The target is an acylphosphatase from Bacteroidota, possibly a single domain of the protein.

Target sequence: MKTVRLIIKGKVQGVFYRATAKDVADLTGVKGWVKNLPDNNVEITATATEETLQKFINWCKQGPPKARVDDVIVEELDLEEFNGFRIIR

Starting nanobody, numbered sequentially like the target: EVQLVESGGGLVQAGGSLRLFCAASGFRVSDHPIAWLRQAPGKRREWVALILNPVTDMYADSVKDRFTISRDNAKNTVSLQMNSLKPEDTAIYFCARLFRGRLSLWGQGTQVTVSS

Co-folded model of the target and the binder:
């Protein structure tokens, strides 16, 4: 189990990014949260197995159909447990 | 009318293969993540495979390297190729659309039975 922080840069707000990320996370067992940032980017904190995280990150690089993802910055954090995956403000 | 219809199930011996199909109407399969799930008797429904747009596919550990999900945009279908089938793969298989925070819109399912 690992915890990562992701910063998703691009046209990623107002395109169902957070809602789709939650759908994927809930289905596949990724725990954590997602929020919009004031700079129009999206921030995710995610805890899962290393394999599941890599696949989740790969999806984050693509995003939902209407998103344009320019970059995903990945930072490993100390392990943190979460109860489910939440959209926060 | 928005609809998903599963097909292709049947009885197969262990080690065999089957291909399942999920036909969509009322929306385009290219516009939404599509999942396959299954439910064995007395067990809760579990996800099996997920195809995202653009093409990223994910699999449950129990089926990894044996199952392949794919999408045919021209036919508006998603399929699940199941190889090296085991008795524990016996279940009703459902397809579902991930939409706005929910697994939604699946049909009646298709039965897969794997005999030893």
């Amino acid at each position: 189990m690992k915890t990562v922080r992701l910063i998703i840069k691009g046209k990623v707000q107002g395109v169902f990014y957070r809602a789709t990320a939650k759908d994927v996370a809930d289905l596949t067992g990724v725990k954590g949260w997602v929020k919009n940032l004031p700079d129009n980017n999206v921030e995710i904190t995610a805890t899962a197995t290393e394999e599941t995280l890599q696949k989740f990150i790969n999806w984050c690089k693509q995003g939902p159909p209407k998103a344009r993802v320019d970059d995903v910055i990945v930072e490993e954090l100390d392990l943190e447990e979460f109860n489910g995956f939440r959209i926060i403000r | 009318e928005v609809q998903l219809v599963e097909s292709g199930g049947g009885l197969v011996q262990a080690g065999g293969s089957l291909r399942l199909f999920c036909a969509a109407s009322g929306f385009r399969v290219s516009d939404h993540p599509i999942a396959w799930l299954r439910q064995a008797p007395g067990k809760r429904r579990e996800w099996v495979a997920l195809i995202l747009n653009p093409v990223t596919d994910m699999y449950a550990d129990s089926v990894k390297d044996r199952f392949t999900i794919s999408r045919d945009n021209a036919k508006n279908t998603v399929s699940l190729q199941m190889n090296s089938l085991k008795p524990e793969d016996t279940a009703i298989y459902f397809c579902a659309r991930l939409f706005r925070g929910r697994l939604s819109l699946w049909g009646q399912g298709t039965q897969v039975t794997v005999s030893s």

All structures and mutation effects here come from comparing computed predictions, and none is measured.

## Design 1

The mutations T56->N/R102->F are assessed together, and the predicted verdict is a gain over the starting nanobody. In CDR2, T56 has no stable contact, whereas N56 lies against target K55 and hydrogen-bonds to target N58. In CDR3, F102 keeps the backbone hydrogen bond to target D23 and adds packing against D23 and L27. Either mutation could be responsible, and both are carried forward.

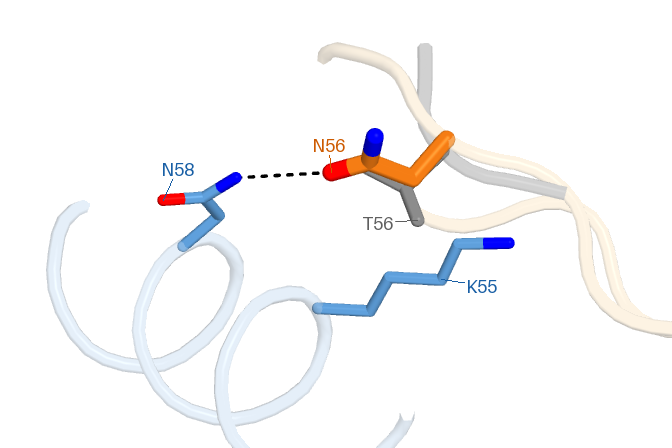
T56->N near target K55 and N58, with the old binder laid onto the new pose, the old side chain gray, the new one orange and target residues blue. Each close-up shows one of several predicted models, with close polar atoms joined by dashes; the text follows the consensus of the predictions, so the two can differ.

## Design 2

N53->D/F99->V pushes predicted binding far below the best design so far, and both are dropped. No reliable pose emerges. Before mutation, N53 in CDR2 hydrogen-bonds to target W59, while F99 in CDR3 rests on target loop residues F16, P64 and P65. The new charge or the missing ring could be the cause.

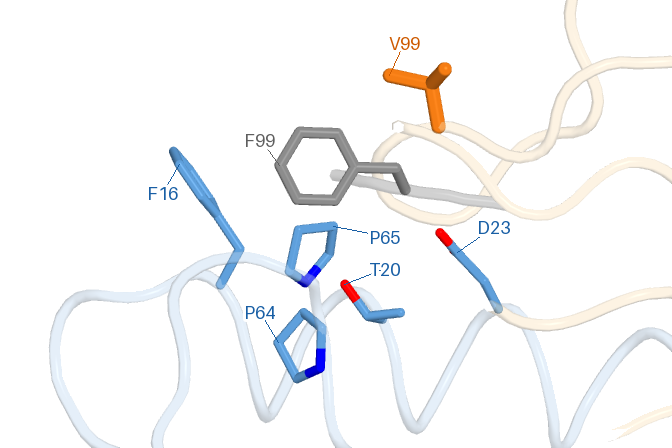
F99->V with target F16, T20, D23, P64 and P65.

## Design 3

Following D57->S/F102->Y, the target is expected to be bound less well than by design 1, which stays. CDR2 position 57 retains its backbone hydrogen bond to target K55. Y102 loses the packing against target D23 and L27, and binder R100 loses a backbone bond to target T20. The hydroxyl may suit this spot poorly, although its effect is not isolated.

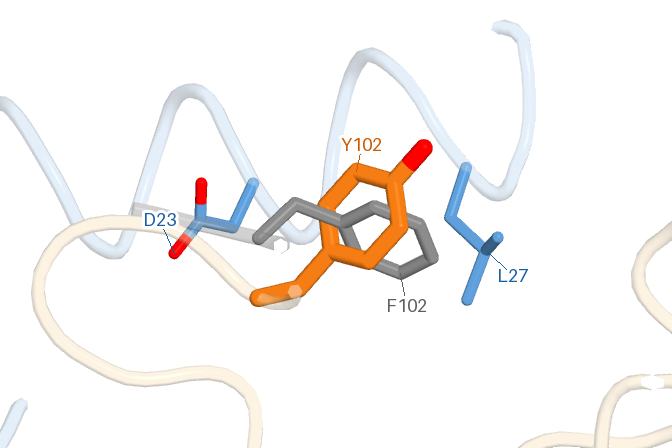
F102->Y with target D23 and L27.

## Design 4

The predicted effect of H32->Y on binding is favorable, and the mutation is kept. Both the old and new CDR1 side chains lie against target P65. A larger aromatic ring plausibly covers proline better, but no new contact appears to confirm this.

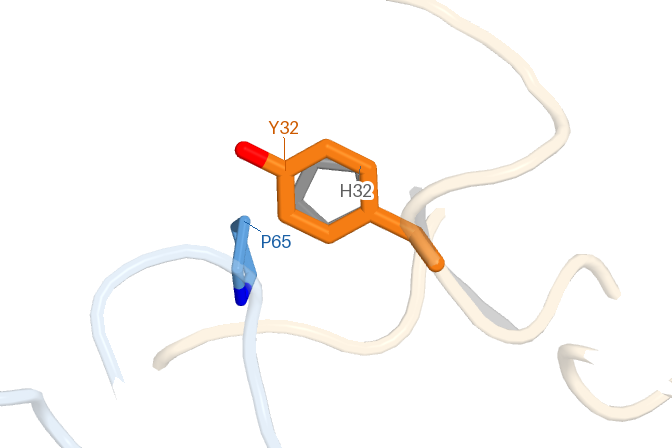
H32->Y with target P65.

## Design 5

The G101->Y variant is predicted to bind much less strongly than design 4 and is discarded. G101 in CDR3 hydrogen-bonds through its backbone to D23 on a target helix, while Y101 only grazes that residue. Glycine may permit a close approach or a loop shape that a side chain hinders.

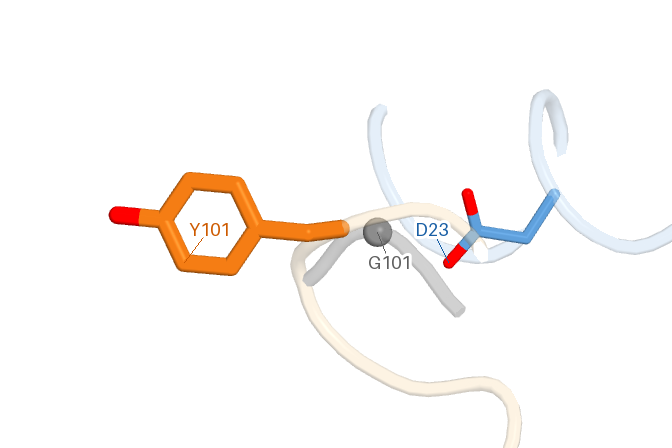
G101->Y with target D23.

## Design 6

For N53->R, the computed verdict is a large loss, so design 4 stands. The arginine trades the hydrogen bond to target W59 for bonds to the backbone of target G63 and P64. Some contacts appear elsewhere, but binder P33, L52 and F99 lose their packing against target W59, K55 and P64, respectively. The long side chain appears to disturb the surrounding fit.

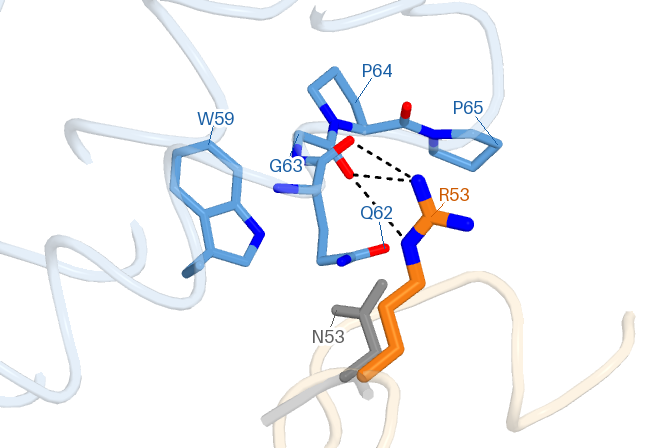
N53->R with target W59 and Q62 to P65.

## Design 7

N53->K drives predicted binding sharply downward from design 4 and is rejected. The lysine gives up target W59, instead lying against target Q62 and bonding to it through its own backbone. The same neighboring packing disappears as with arginine, suggesting that this site accommodates long, positive side chains poorly.

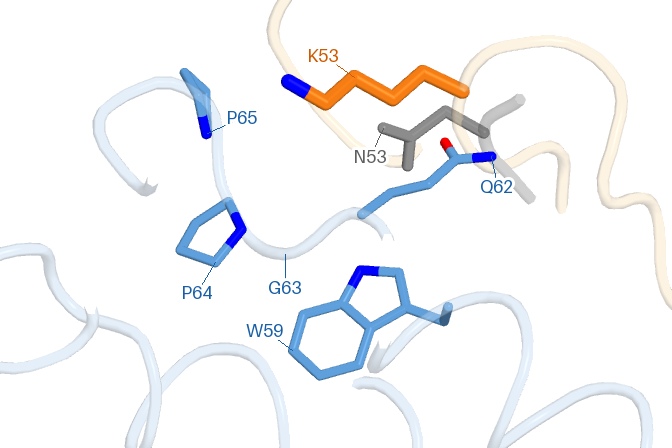
N53->K with target W59 and Q62 to P65.

## Design 8

After L50->V, the target is expected to be bound about as well as by design 4, which is retained. Both side chains at this CDR2 position touch target L27, so the smaller hydrophobic residue seems sufficient.

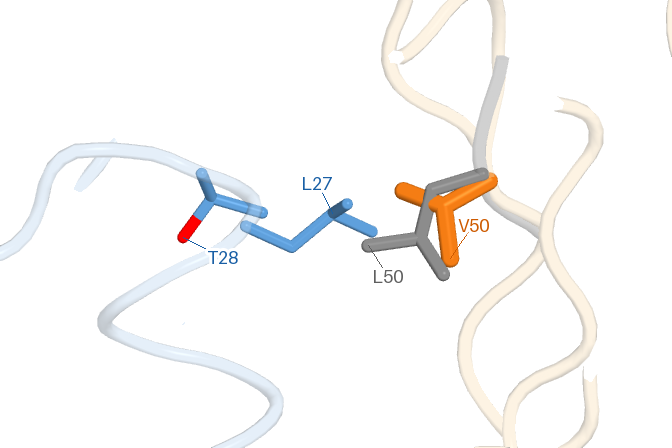
L50->V with target L27 and T28.

## Design 9

G101->K has an unfavorable computed effect relative to design 4 and is not kept. Although lysine could in principle pair with target D23, it hardly reaches it. The backbone bonds from both binder positions 99 and 101 to D23 are lost, again suggesting that this loop fits best with glycine.

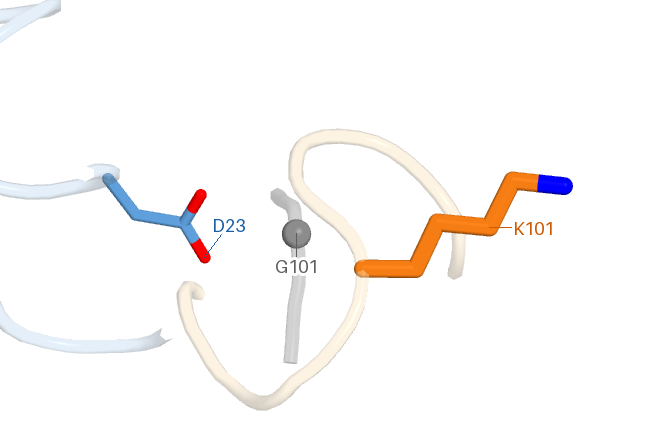
G101->K with target D23.

## Design 10

The P54->E variant probably binds more strongly, according to the prediction, and becomes the best design so far. P54 in CDR2 rests against target Q62, whereas E54 has no persistent contact. Binder N53 switches its hydrogen bond from target W59 to Q62, and binder D31 and P33 gain packing on target P65 and V24, although binder F99 leaves P65. Removing the rigid proline may let the loops settle differently.

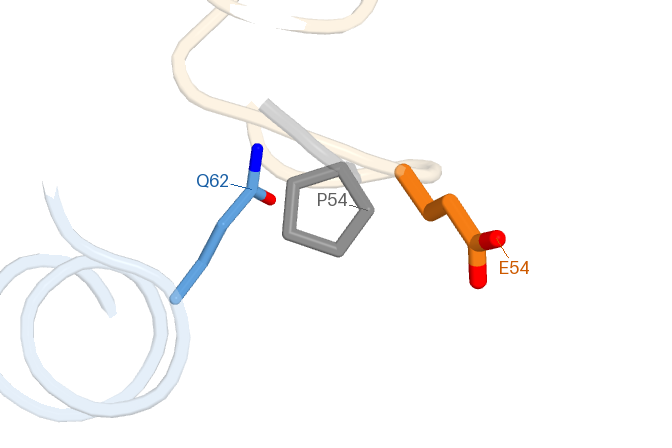
P54->E with target Q62.

## Design 11

With N53->S/F102->R, the predicted verdict is a loss against design 10, and neither is kept. N53 bonds to target Q62 and the backbone of target N58, but the shorter serine only brushes Q62. R102 keeps its backbone bond to target D23 and loses contact with L27. Either loss could contribute.

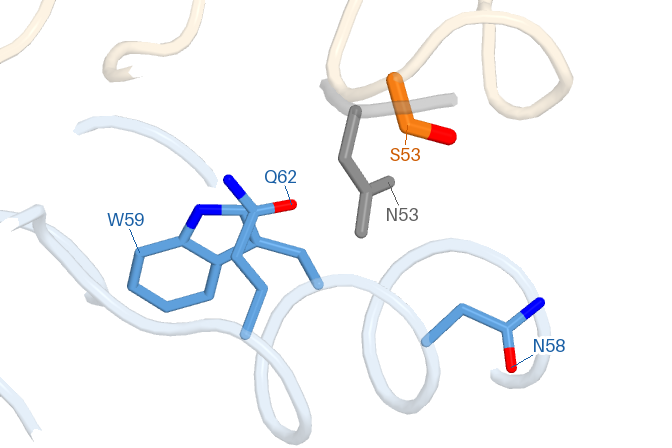
N53->S with target N58, W59 and Q62.

## Design 12

R28->T/V55->D moves predicted binding upward from design 10, and both are carried forward. Neither position, in CDR1 and CDR2 respectively, touches the target consistently before or after. Binder F99 regains target P65, but the contacts do not explain how these mutations help.

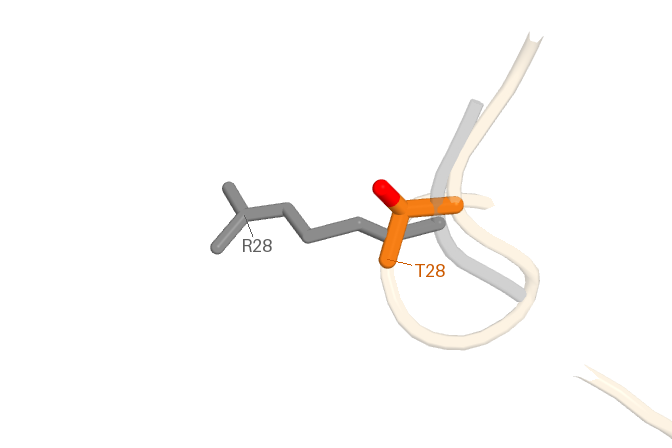
R28->T, with no target residue close enough to be drawn.

## Design 13

Following N56->Q/G101->Y, the target is expected to be bound far less well than by design 12, which stays. The longer Q56 shifts its packing and hydrogen bonding from target K55 to N58. Y101 now keeps the backbone bond to target D23 and reaches target A19 and I87, while binder L52 loses target V24. Tyrosine was already costly alone, so the effect of glutamine remains uncertain.

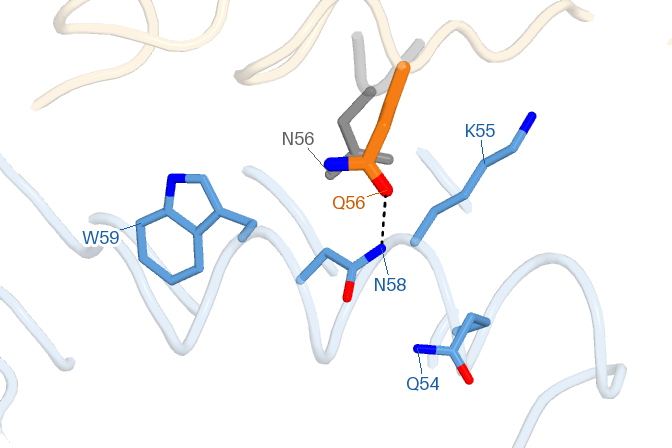
N56->Q with target Q54, K55, N58 and W59.

## Design 14

The predicted effect of D57->T/F99->Q is strongly unfavorable relative to design 12, and both are dropped. The backbone bonds from these positions to target K55 and D23 survive, but Q99 loses all packing against target F16, P64 and P65. That nonpolar patch probably suits an aromatic ring better than an amide, though T57 may share the cost.

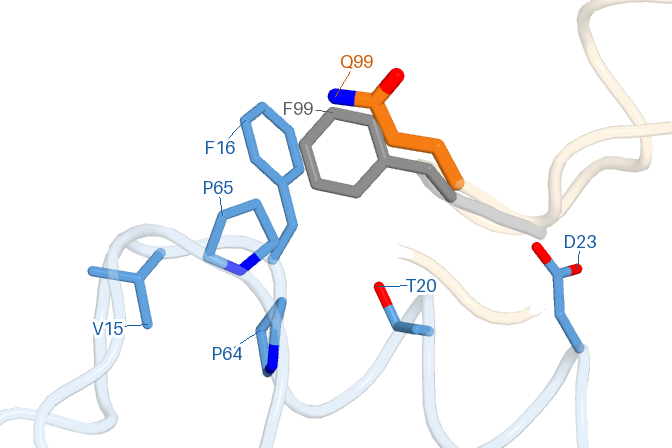
F99->Q with target V15, F16, T20, D23, P64 and P65.

## Design 15

The F102->L variant is predicted to bind about as strongly as design 12, which is retained. Leucine preserves the backbone bond to target D23 and lies against D23 instead of L27. Neither the ring nor its L27 contact therefore seems essential, and a nonpolar side chain may be enough.

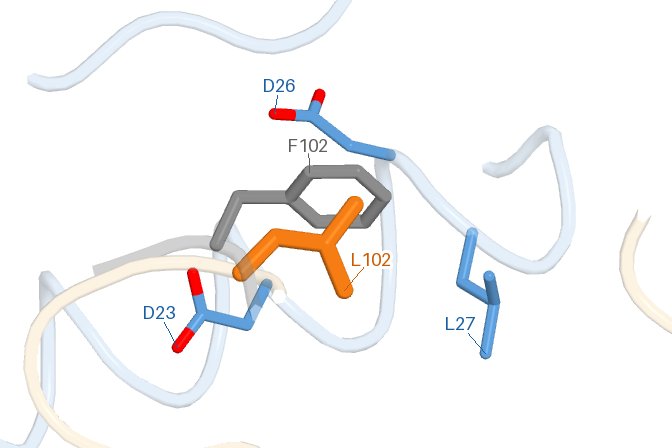
F102->L with target D23, D26 and L27.

## Design 16

For L52->F/M58->I, both in CDR2, the computed verdict is a large loss, leaving design 12 in place. F52 still touches target V24, K55 and W59, while I58 keeps target T28 and K55 but loses T52. Binder D57 gains a salt bridge to target K55, yet binder P33, N53 and F99 each lose a contact. The bulkier ring or the branched isoleucine may unsettle the fit against the helices.

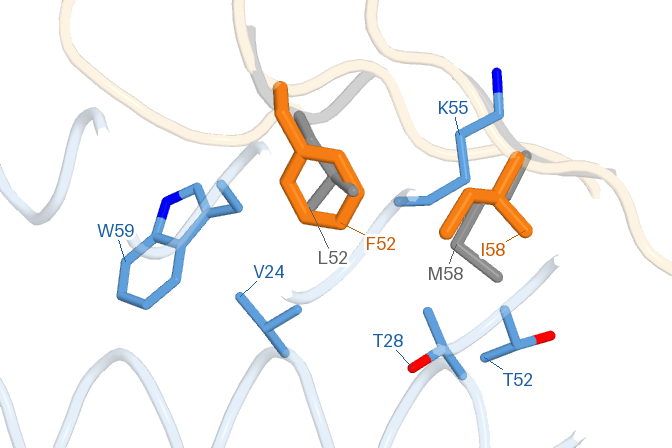
L52->F/M58->I with target V24, T28, T52, K55 and W59.

## Design 17

L52->I sends predicted binding far below design 12 and is rejected. Of target V24, K55 and W59, the isoleucine retains only W59, and binder P33 loses both V24 and W59. Since leucine and isoleucine are isomers, shape appears to matter here beyond hydrophobicity.

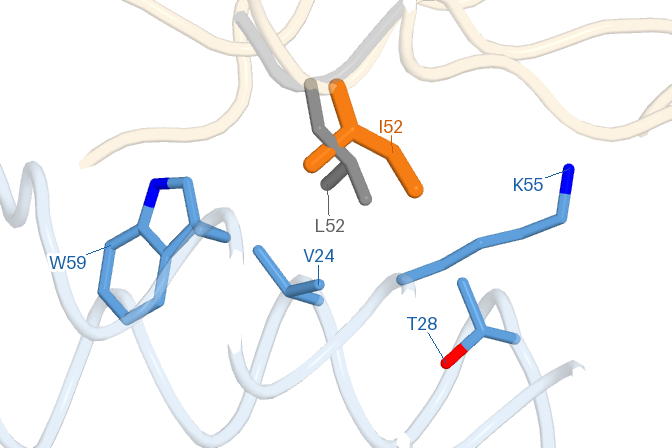
L52->I with target V24, T28, K55 and W59.

## Final design and target preferences

The overall best is design 12, carrying R28->T/H32->Y/P54->E/V55->D/T56->N/R102->F. It has a confidently modelled interface and is predicted to bind far better than the starting nanobody.

Final sequence: EVQLVESGGGLVQAGGSLRLFCAASGFTVSDYPIAWLRQAPGKRREWVALILNEDNDMYADSVKDRFTISRDNAKNTVSLQMNSLKPEDTAIYFCARLFRGFLSLWGQGTQVTVSS

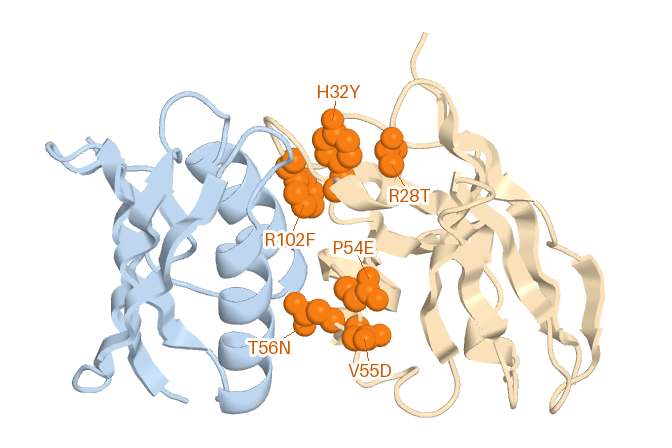
The final complex, with the target pale blue, the binder pale orange and side chains that differ from the start as orange spheres.

The predictions favor closely fitted nonpolar side chains against the target's helices. Binder L52 and P33 cover target V24 and W59, M58 spans target T28, T52 and K55, and W47, L50, L98 and F102 gather around target L27. Valine is tolerated at binder position 50 and leucine at 102. On the target's loops, aromatic rings are favored, with binder Y32 on P65 and F99 on F16, P64 and P65.

The polar contacts come largely from the binder backbone, at positions 99, 101 and 102 to target D23 and at 57 to target K55. Binder N53 and N56 add hydrogen bonds along the helix bearing target K55, N58 and Q62, and framework K64 pairs with target E51. Glutamate is preferred to proline at binder position 54.

The predictions most clearly disfavor replacing binder G101 with tyrosine or lysine, N53 with a long positive residue, or L52 with isoleucine. Removing the ring at binder position 99 and placing a polar side chain at 102 also look unfavorable, although these appear only alongside other mutations.